Q: What surface of the target does the binder cover?

A: It covers a mostly helical face of a bacterial DUF86 domain-containing protein, where leucine and isoleucine side chains lie among charged ones. The binder, an 85-residue minibinder, meets this face with its second and fourth helices.

Q: The target sequence is: MQLNERDKSYIYDMLTYSNEIIDIIKDENHASFLSNRVKRLAVERLIEIIGEAANHISEEVINKNDDIPWSKIIGLRNKIVHDYGEILTDRIWLIASKSIPELINLLNSKKFI

The binder starts as: SKSIYELNKEKLLAAVEAGASDDELEDILQDAMDAKDDAETEEEYQLLYETFSILYKYIKSPEVKVIVSRLIAQMAEKLKAVRAQ

This is the structural model for those sequences.
Amino acid sequence: MQLNERDKSYIYDMLTYSNEIIDIIKDENHASFLSNRVKRLAVERLIEIIGEAANHISEEVINKNDDIPWSKIIGLRNKIVHDYGEILTDRIWLIASKSIPELINLLNSKKFI
Amino acid sequence: SKSIYELNKEKLLAAVEAGASDDELEDILQDAMDAKDDAETEEEYQLLYETFSILYKYIKSPEVKVIVSRLIAQMAEKLKAVRAQ
């Protein structure tokens, strides 16, 4: 699928920051991540940036690729503000360790770039 | 019409009957966590409590069981609070 340059740039950003999350957590497990406030804050910010990049994707690309959960990606920041403490860290861990790898796989499978 | 809380529980029960993997159950867990953000009523908290309790029973990963156990406790606290009104 051919994308305009603006959509390509946002997809590239989503992939870049998703891979940064993978690098940050690659030596962590749930327990070690729970105790690492610096990594948690970094991953939180990267999740927000990924959601912001997704929010700029054109309606054409969104409608043609509805197997990607765009609304969930765009809304990521809003979903993590409802919790705090260990429950917040649990949610961030599940996003980073399960959802982010799935997002990378979906984006790569579409051959956008 | 069914609420998202009823639909999530129905999807979970169907997935369990089908022998769902931990991966599929974790997807359902995340959907239930998303719905929790908007929950306000006793009925909604009760459905979430039930959904997380079923997830706890069938998820095999000890790490994810710890996560689900905290959600069950949170729903129990919400139920206690709303019932005290």

What kind of evidence is there for each mutant?

A: All structures and effects on binding here are computed predictions, not laboratory measurements. Each mutant is compared with the parent sequence, meaning the best design up to that point.

Q: What does p.Glu40Ser do?

A: Binder Glu40 sits in a loop, without lasting contact with the target. Predicted affinity is essentially unchanged. Serine finds no partner either, which probably explains the indifference, and the parent sequence keeps glutamate.

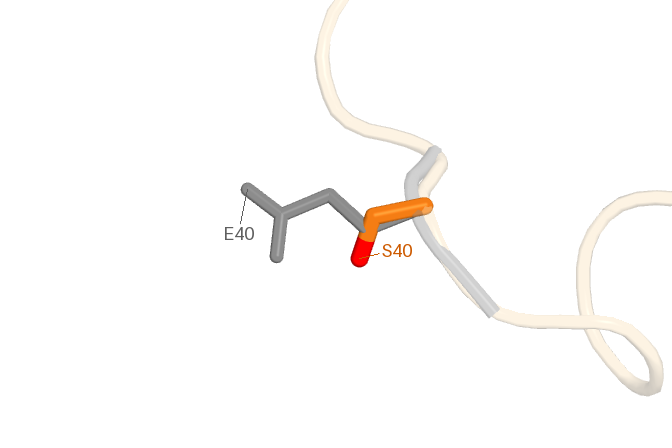
The site of p.Glu40Ser, with the old side chain gray and the new one orange; target residues, blue in close-ups, are too distant to appear. Each close-up shows one of several predicted models, with close polar atoms joined by dashes; the discussion ignores those that don't recur across predictions.

Q: And p.Met33Gln?

A: Met33, in binder helix 2, rests against target Arg91 and Leu94 and makes a backbone hydrogen bond to Arg91. Predicted affinity falls sharply. The mutant has no reliable placement on the target, suggesting that this parent sequence depends on methionine's nonpolar contact. The substitution is dropped.

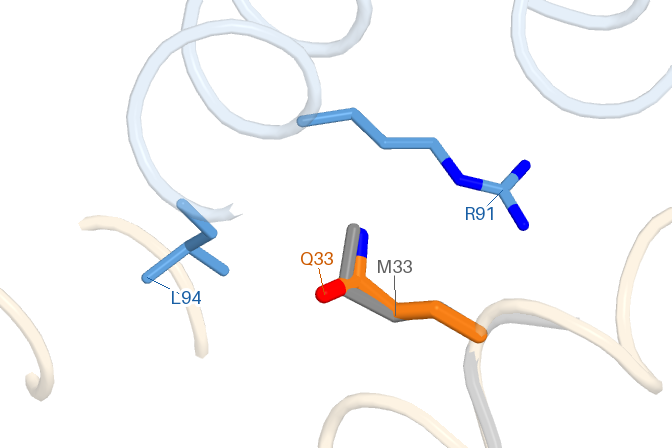
The p.Met33Gln mutant overlaid on the parent pose, with target Arg91 and Leu94.

Q: What about p.Glu26Ile?

A: Glu26, also in helix 2, lies against target Lys98. The modelled interaction gets stronger, and this mutant becomes the parent sequence. Ile26 still touches Lys98, and binder Gln30 gains contact with Leu94, although the Met33 backbone hydrogen bond goes, as do salt bridges from binder Asp23 to Lys98 and binder Arg70 to Glu86. The benefit may come from removing a charge beside the binder's acidic Asp23 and Asp27.

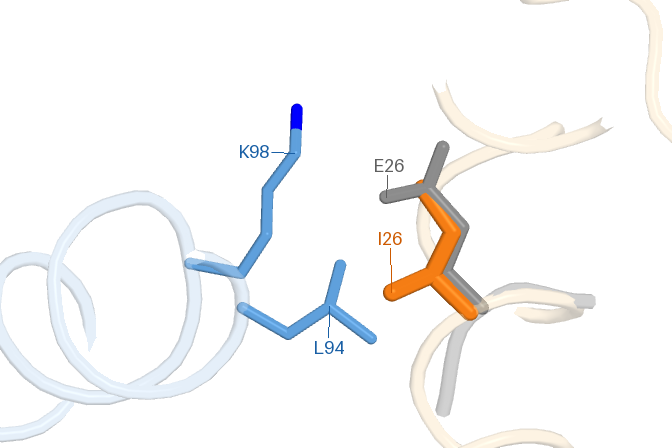
Substitution p.Glu26Ile beside target Leu94 and Lys98.

Q: How does p.Asp31Leu fare?

A: Asp31 in helix 2 forms a salt bridge with target Lys72. The mutant ranks worse, so aspartate stays. Leucine makes no steady contact, and losing the charge pair presumably outweighs the return of binder Arg70's bridge to Glu86.

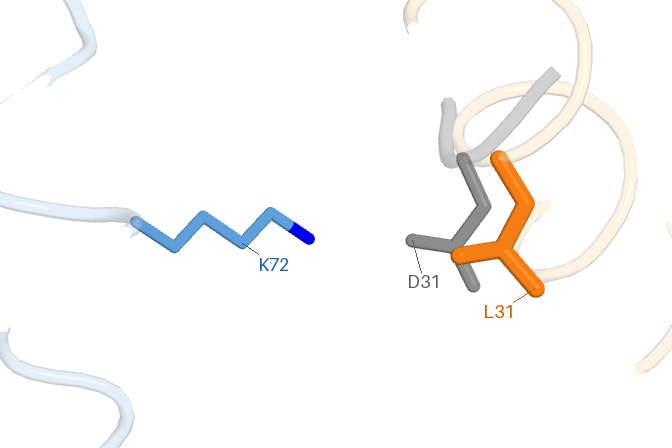
Substitution p.Asp31Leu with target Lys72.

Q: What happens with p.Asp34Asn?

A: Asp34 in helix 2 lies against target Lys79 and forms salt bridges with both Lys79 and Arg91. The substitution is predicted to destabilize the complex and is not kept. Asparagine still touches Lys79 and hydrogen bonds to Arg91, but both bridges are gone. Since the two side chains are similar in size, charge is the likely difference.

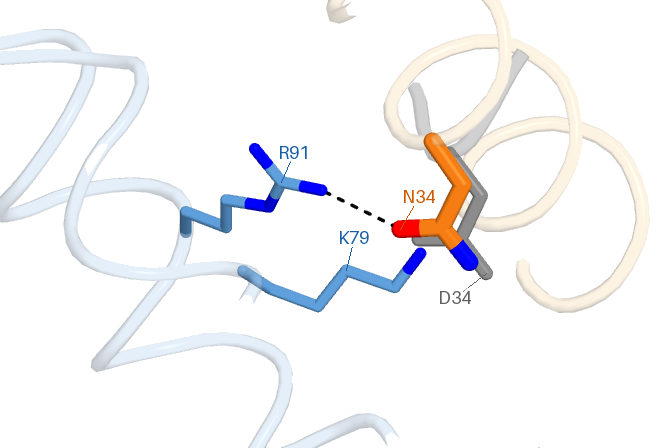
Substitution p.Asp34Asn with target Lys79 and Arg91.

Q: And p.Gln30Met?

A: Gln30 in helix 2 touches target Leu94 and hydrogen bonds to Ser99. Predicted affinity rises, and Met30 joins the parent sequence. Methionine gives up the hydrogen bond but contacts both Leu94 and Ile95, so a flexible nonpolar chain seems to suit this patch. Binder Asp23 and Arg70 also regain their bridges to Lys98 and Glu86, though Asp23 now sits near the like-charged target Glu102.

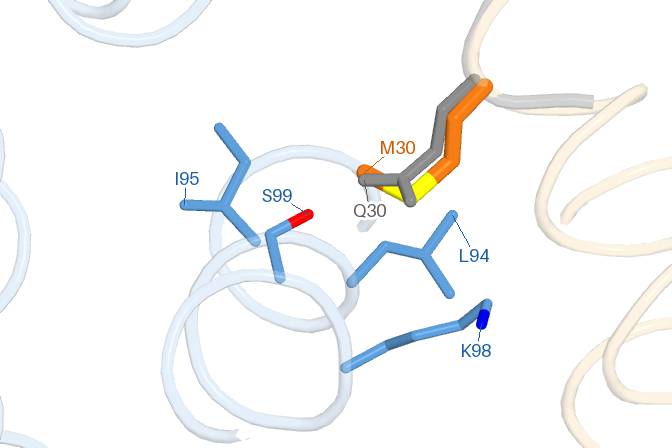
Substitution p.Gln30Met among target Leu94, Ile95, Lys98 and Ser99.

Q: What does p.Ile67Asn do?

A: Ile67, in binder helix 4, nestles against target His30, Asp90 and Leu94. The modelled interaction gets much weaker, and isoleucine is retained. No dependable bound arrangement emerges, plausibly because a polar amide is costly to bury and cannot replace isoleucine's hydrophobic packing.

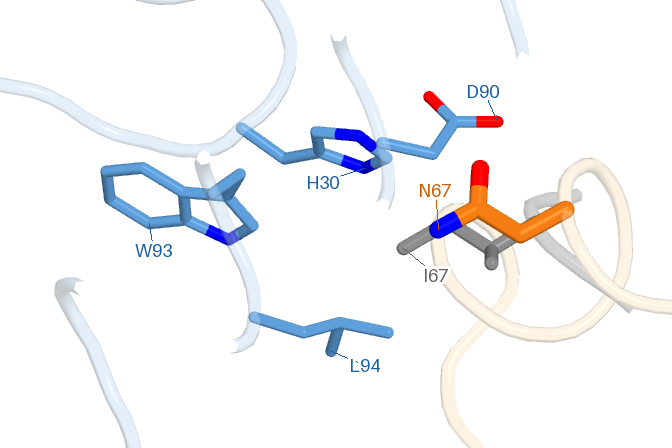
Substitution p.Ile67Asn with target His30, Asp90, Trp93 and Leu94.

Q: And p.Ile67Lys, at the same position?

A: The same contacts with His30, Asp90 and Leu94 are at stake. This mutant also ranks far worse and is discarded, with its position on the target uncertain. Lysine could in principle pair with Asp90, but the two results together suggest that the site needs a nonpolar side chain.

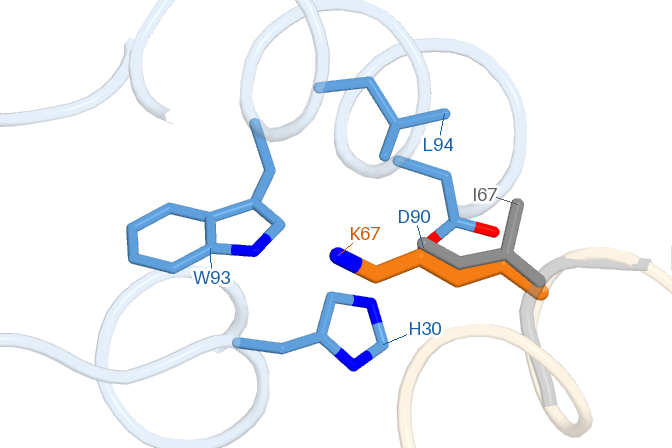
The p.Ile67Lys mutant overlaid on the parent pose, with target His30, Asp90, Trp93 and Leu94.

Q: What about p.Asp37Ala?

A: Asp37 in helix 2 touches target His82 and bridges to Arg91, while sitting near the negative charge of Asp83. Predicted affinity falls, so Asp37 remains. Alanine preserves only the His82 contact. The salt bridge is apparently worth more than relief from the nearby repulsion.

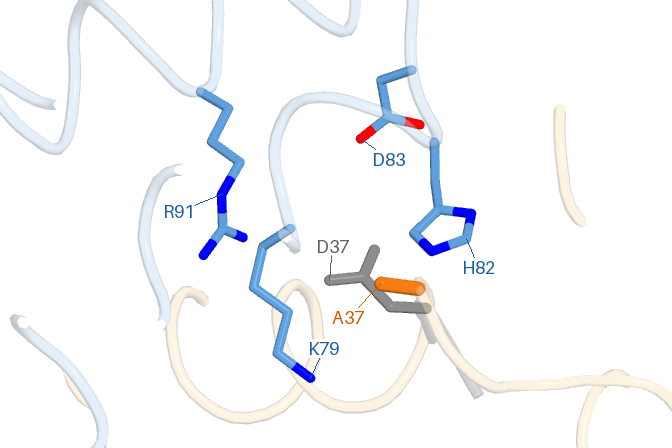
Substitution p.Asp37Ala with target Lys79, His82, Asp83 and Arg91.

Q: How does p.Ile26Glu/p.Met30Phe/p.Lys36Glu compare?

A: All three are in helix 2. Ile26 touches target Lys98, Met30 covers Leu94 and Ile95, and Lys36 bridges to Asp83. The combination is predicted to be severely damaging and is set aside. Glu26 forms a bridge to Lys98 and Phe30 adds contact with it, while binder Asp23 and Asp27 lose their bridges to that lysine. Glu36 loses Asp83 and only grazes Arg91. The lost charge pairs may be responsible, but no single substitution can be blamed.

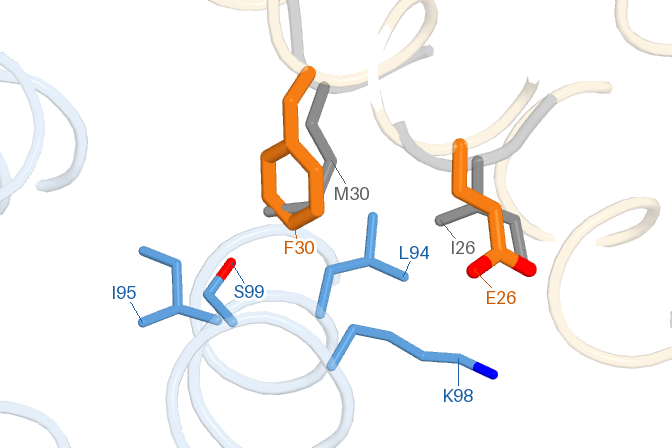
Substitutions p.Ile26Glu and p.Met30Phe with target Leu94, Ile95, Lys98 and Ser99.

Q: And p.Ser1Met/p.Met33Gln/p.Gln74Tyr?

A: Ser1 is in a loop with no regular target partner, Met33 contacts target Arg91 and Leu94, and Gln74 in helix 4 touches Ile87. Together the substitutions are predicted to stabilize the complex, and all three enter the parent sequence. Met1 has no partner either, Gln33 keeps only Arg91, and Tyr74 lies against Ile87. Binder Leu71 now reaches Ile87 too, while binder Lys36 sits near the like-charged Arg91.

Earlier, p.Met33Gln alone ranks far worse. Packing around Ile87, or the presence of Ile26 and Met30, may compensate here, but these contributions are not separated.

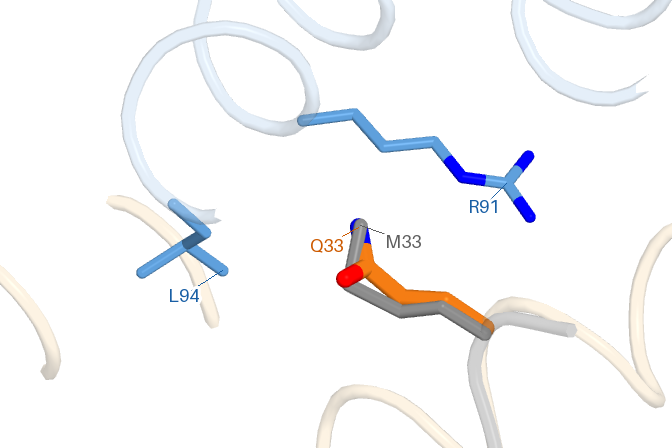
Substitution p.Met33Gln with target Arg91 and Leu94.

Q: What happens with p.Arg70His?

A: Arg70 in helix 4 lies along target Glu86 and bridges to both Glu86 and Asp90. Predicted affinity falls steeply, and arginine stays. The mutant cannot be placed with confidence. Histidine is shorter and mostly neutral, so it probably cannot engage the two carboxylates.

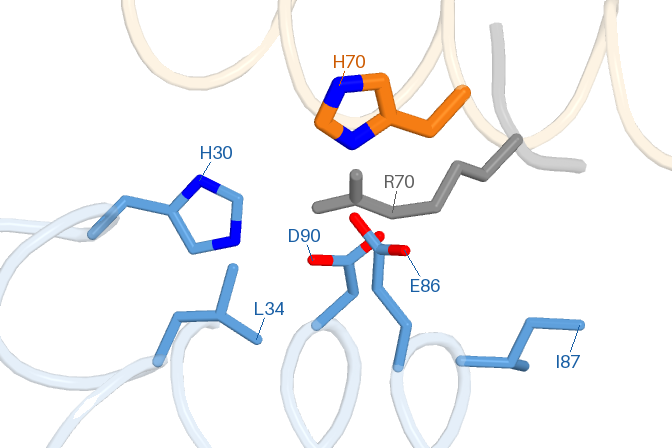
Substitution p.Arg70His with target His30, Leu34, Glu86, Ile87 and Asp90.

Q: What does p.Ile26Gln do?

A: Ile26 rests on target Lys98. The substitution is predicted to be tolerated, with no clear gain, so the parent sequence keeps isoleucine. Glutamine holds the same contact, and Lys98 also gains a backbone hydrogen bond with binder Asp23 and contact with Met30. This suggests that being uncharged matters more here than being hydrophobic.

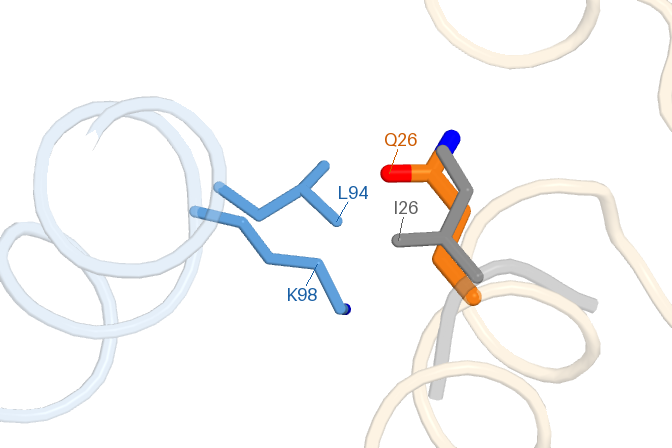
Substitution p.Ile26Gln beside target Leu94 and Lys98.

Q: What about p.Asp23Ala/p.Leu29Ile/p.Glu63Arg?

A: In helix 2, Asp23 bridges to target Lys98 near Glu102, and Leu29 just brushes Leu94. In helix 4, Glu63 touches target His30 and hydrogen bonds to Trp93. The mutant ranks far worse and is not carried forward. It has no well-defined docking. Arginine cannot accept a hydrogen bond from tryptophan as glutamate can, which is one possible cause, though the other substitutions may contribute.

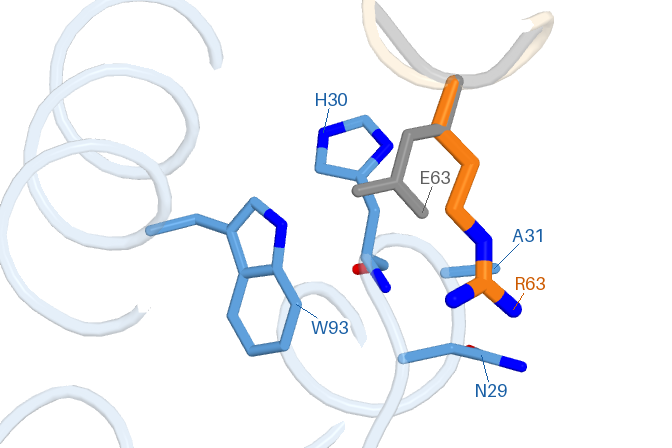
Substitution p.Glu63Arg, with the mutant overlaid on the parent pose, near target Asn29, His30, Ala31 and Trp93.

Q: And p.Leu71His?

A: Leu71 in helix 4 contacts target Ile87. The modelled interaction gets weaker, so leucine is kept. Histidine still touches Ile87, and binder Leu29 gains contact with Leu94, so the contacts alone do not explain the decline. A polar ring may simply be a poorer match for isoleucine.

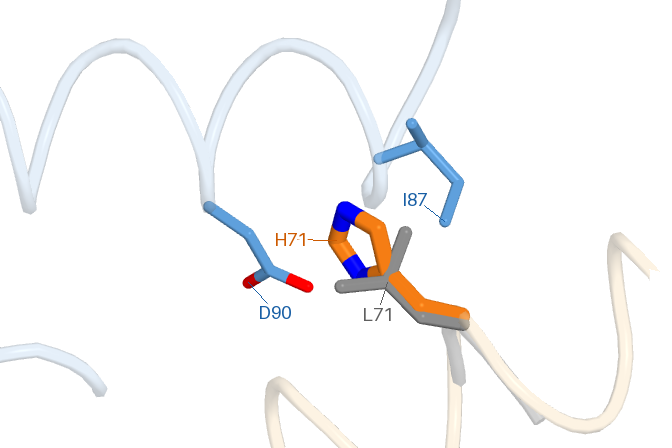
Substitution p.Leu71His with target Ile87 and Asp90.

Q: How does p.Asp34Gln fare?

A: Asp34 pairs with target Lys79 and Arg91. This substitution is predicted to destabilize the complex greatly and is rejected. Glutamine has no persistent target contact, and binder Gln33 and Asp37 stop packing against Arg91 and His82, respectively. Given the milder result with asparagine, extra length seems to compound the loss of charge, although the parent sequences differ.

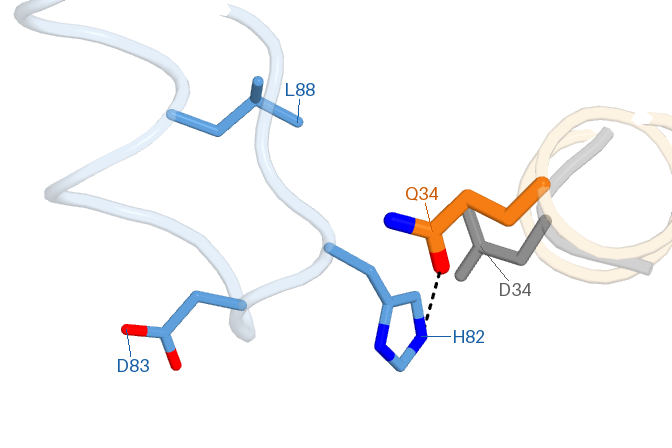
Substitution p.Asp34Gln, with the parent binder overlaid on the mutant pose, near target His82, Asp83 and Leu88.

Q: What happens with p.Ile26Glu/p.Thr51Val/p.Leu71Glu?

A: Ile26 touches target Lys98 and Leu71 touches Ile87, while Thr51 in helix 3 has no consistent target contact. Predicted affinity falls, leaving the parent sequence unchanged. Glu26 still meets Lys98, Val51 remains uninvolved, and Glu71 hardly reaches Ile87. Binder Asp23, Leu29 and Met30 gain contacts. Charge at 26 or 71 is a plausible cost, but neither is isolated here.

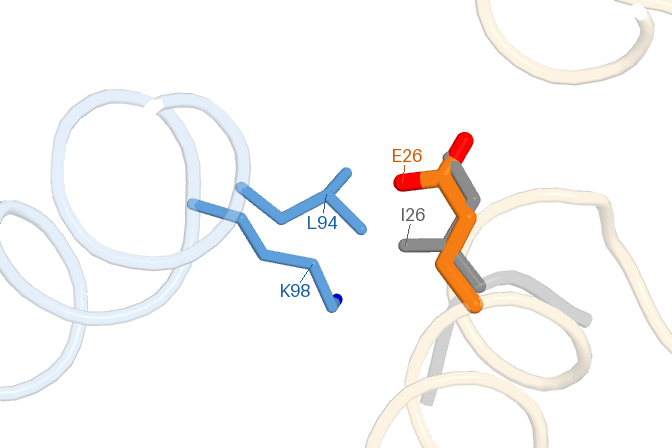
Substitution p.Ile26Glu beside target Leu94 and Lys98.

Q: And p.Lys36Ala/p.Asp37Gly/p.Arg70Phe?

A: All three form salt bridges with the target: Lys36 to Asp83, Asp37 to Arg91, and Arg70 to Glu86 and Asp90. The modelled interaction gets far weaker, and none of the substitutions is kept. No trustworthy complex is predicted. Removing charge pairs from both helices is a likely cause, and glycine may also loosen helix 2.

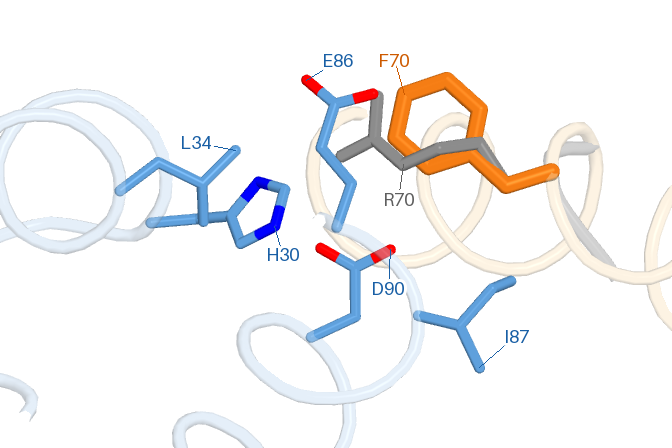
Substitution p.Arg70Phe, with the mutant overlaid on the parent pose, near target His30, Leu34, Glu86, Ile87 and Asp90.

Q: What does p.Glu63Lys do?

A: Glu63 lies against target His30 and hydrogen bonds to Trp93. The charge reversal is predicted to be highly damaging, so glutamate stays. The binder's placement becomes uncertain, as in the mutant containing Arg63. Both results fit a need for a hydrogen bond acceptor here, or an intolerance of positive charge.

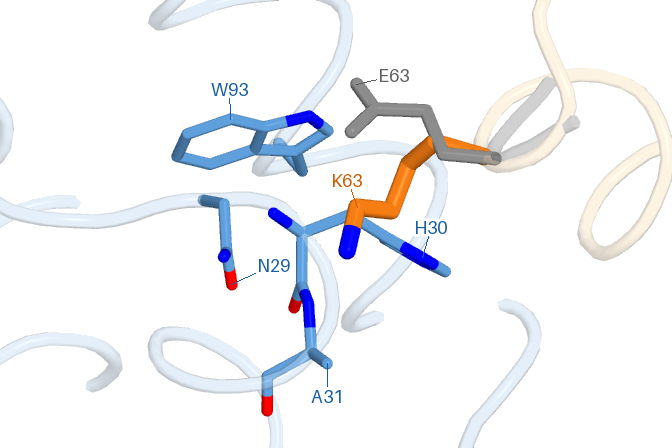
The p.Glu63Lys mutant overlaid on the parent pose, with target Asn29, His30, Ala31 and Trp93.

Q: Which design ranks best overall?

A: The one carrying p.Ser1Met/p.Glu26Ile/p.Gln30Met/p.Met33Gln/p.Gln74Tyr. It ranks far better than the starting binder, and its interface is predicted with confidence.

Its sequence is: MKSIYELNKEKLLAAVEAGASDDELIDILMDAQDAKDDAETEEEYQLLYETFSILYKYIKSPEVKVIVSRLIAYMAEKLKAVRAQ

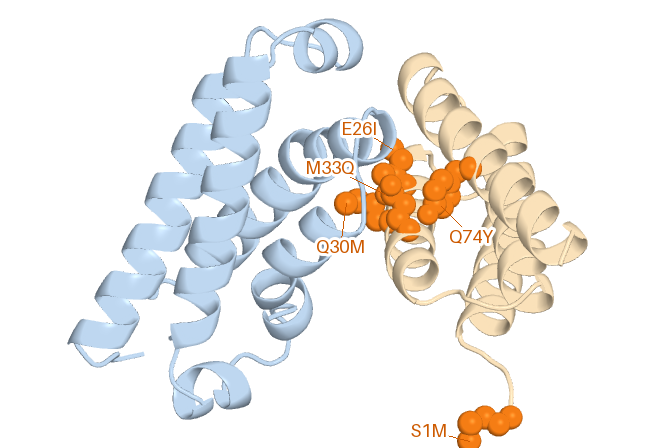
The whole final complex, with the target pale blue, the binder pale orange and side chains that differ from the start as orange spheres.

Q: What does this target want from a binder?

A: The predictions favor nonpolar contact with target Ile87, Leu94 and Ile95, surrounded by matched charges. On binder helix 2, that means methionine at 30 and an uncharged residue, such as isoleucine or glutamine, at 26. Aspartates at 31, 34 and 37 serve the positive patch of target Lys72, Lys79 and Arg91, and replacing any of them with the neutral residues tried lowers predicted affinity.

On helix 4, the predictions favor glutamate at 63 for target Trp93, isoleucine at 67 against His30, Asp90 and Leu94, arginine at 70 for Glu86 and Asp90, and leucine at 71 against Ile87. Binder Tyr74 and Gln33 are supported only as part of a combination, and glutamine at 33 is predicted to be very damaging in the starting binder.

The changes to avoid are polar or charged residues at 67 and 71, positive charge at 63, a return to glutamate at 26, and the loss of the double salt bridges made by binder Asp34 and Arg70.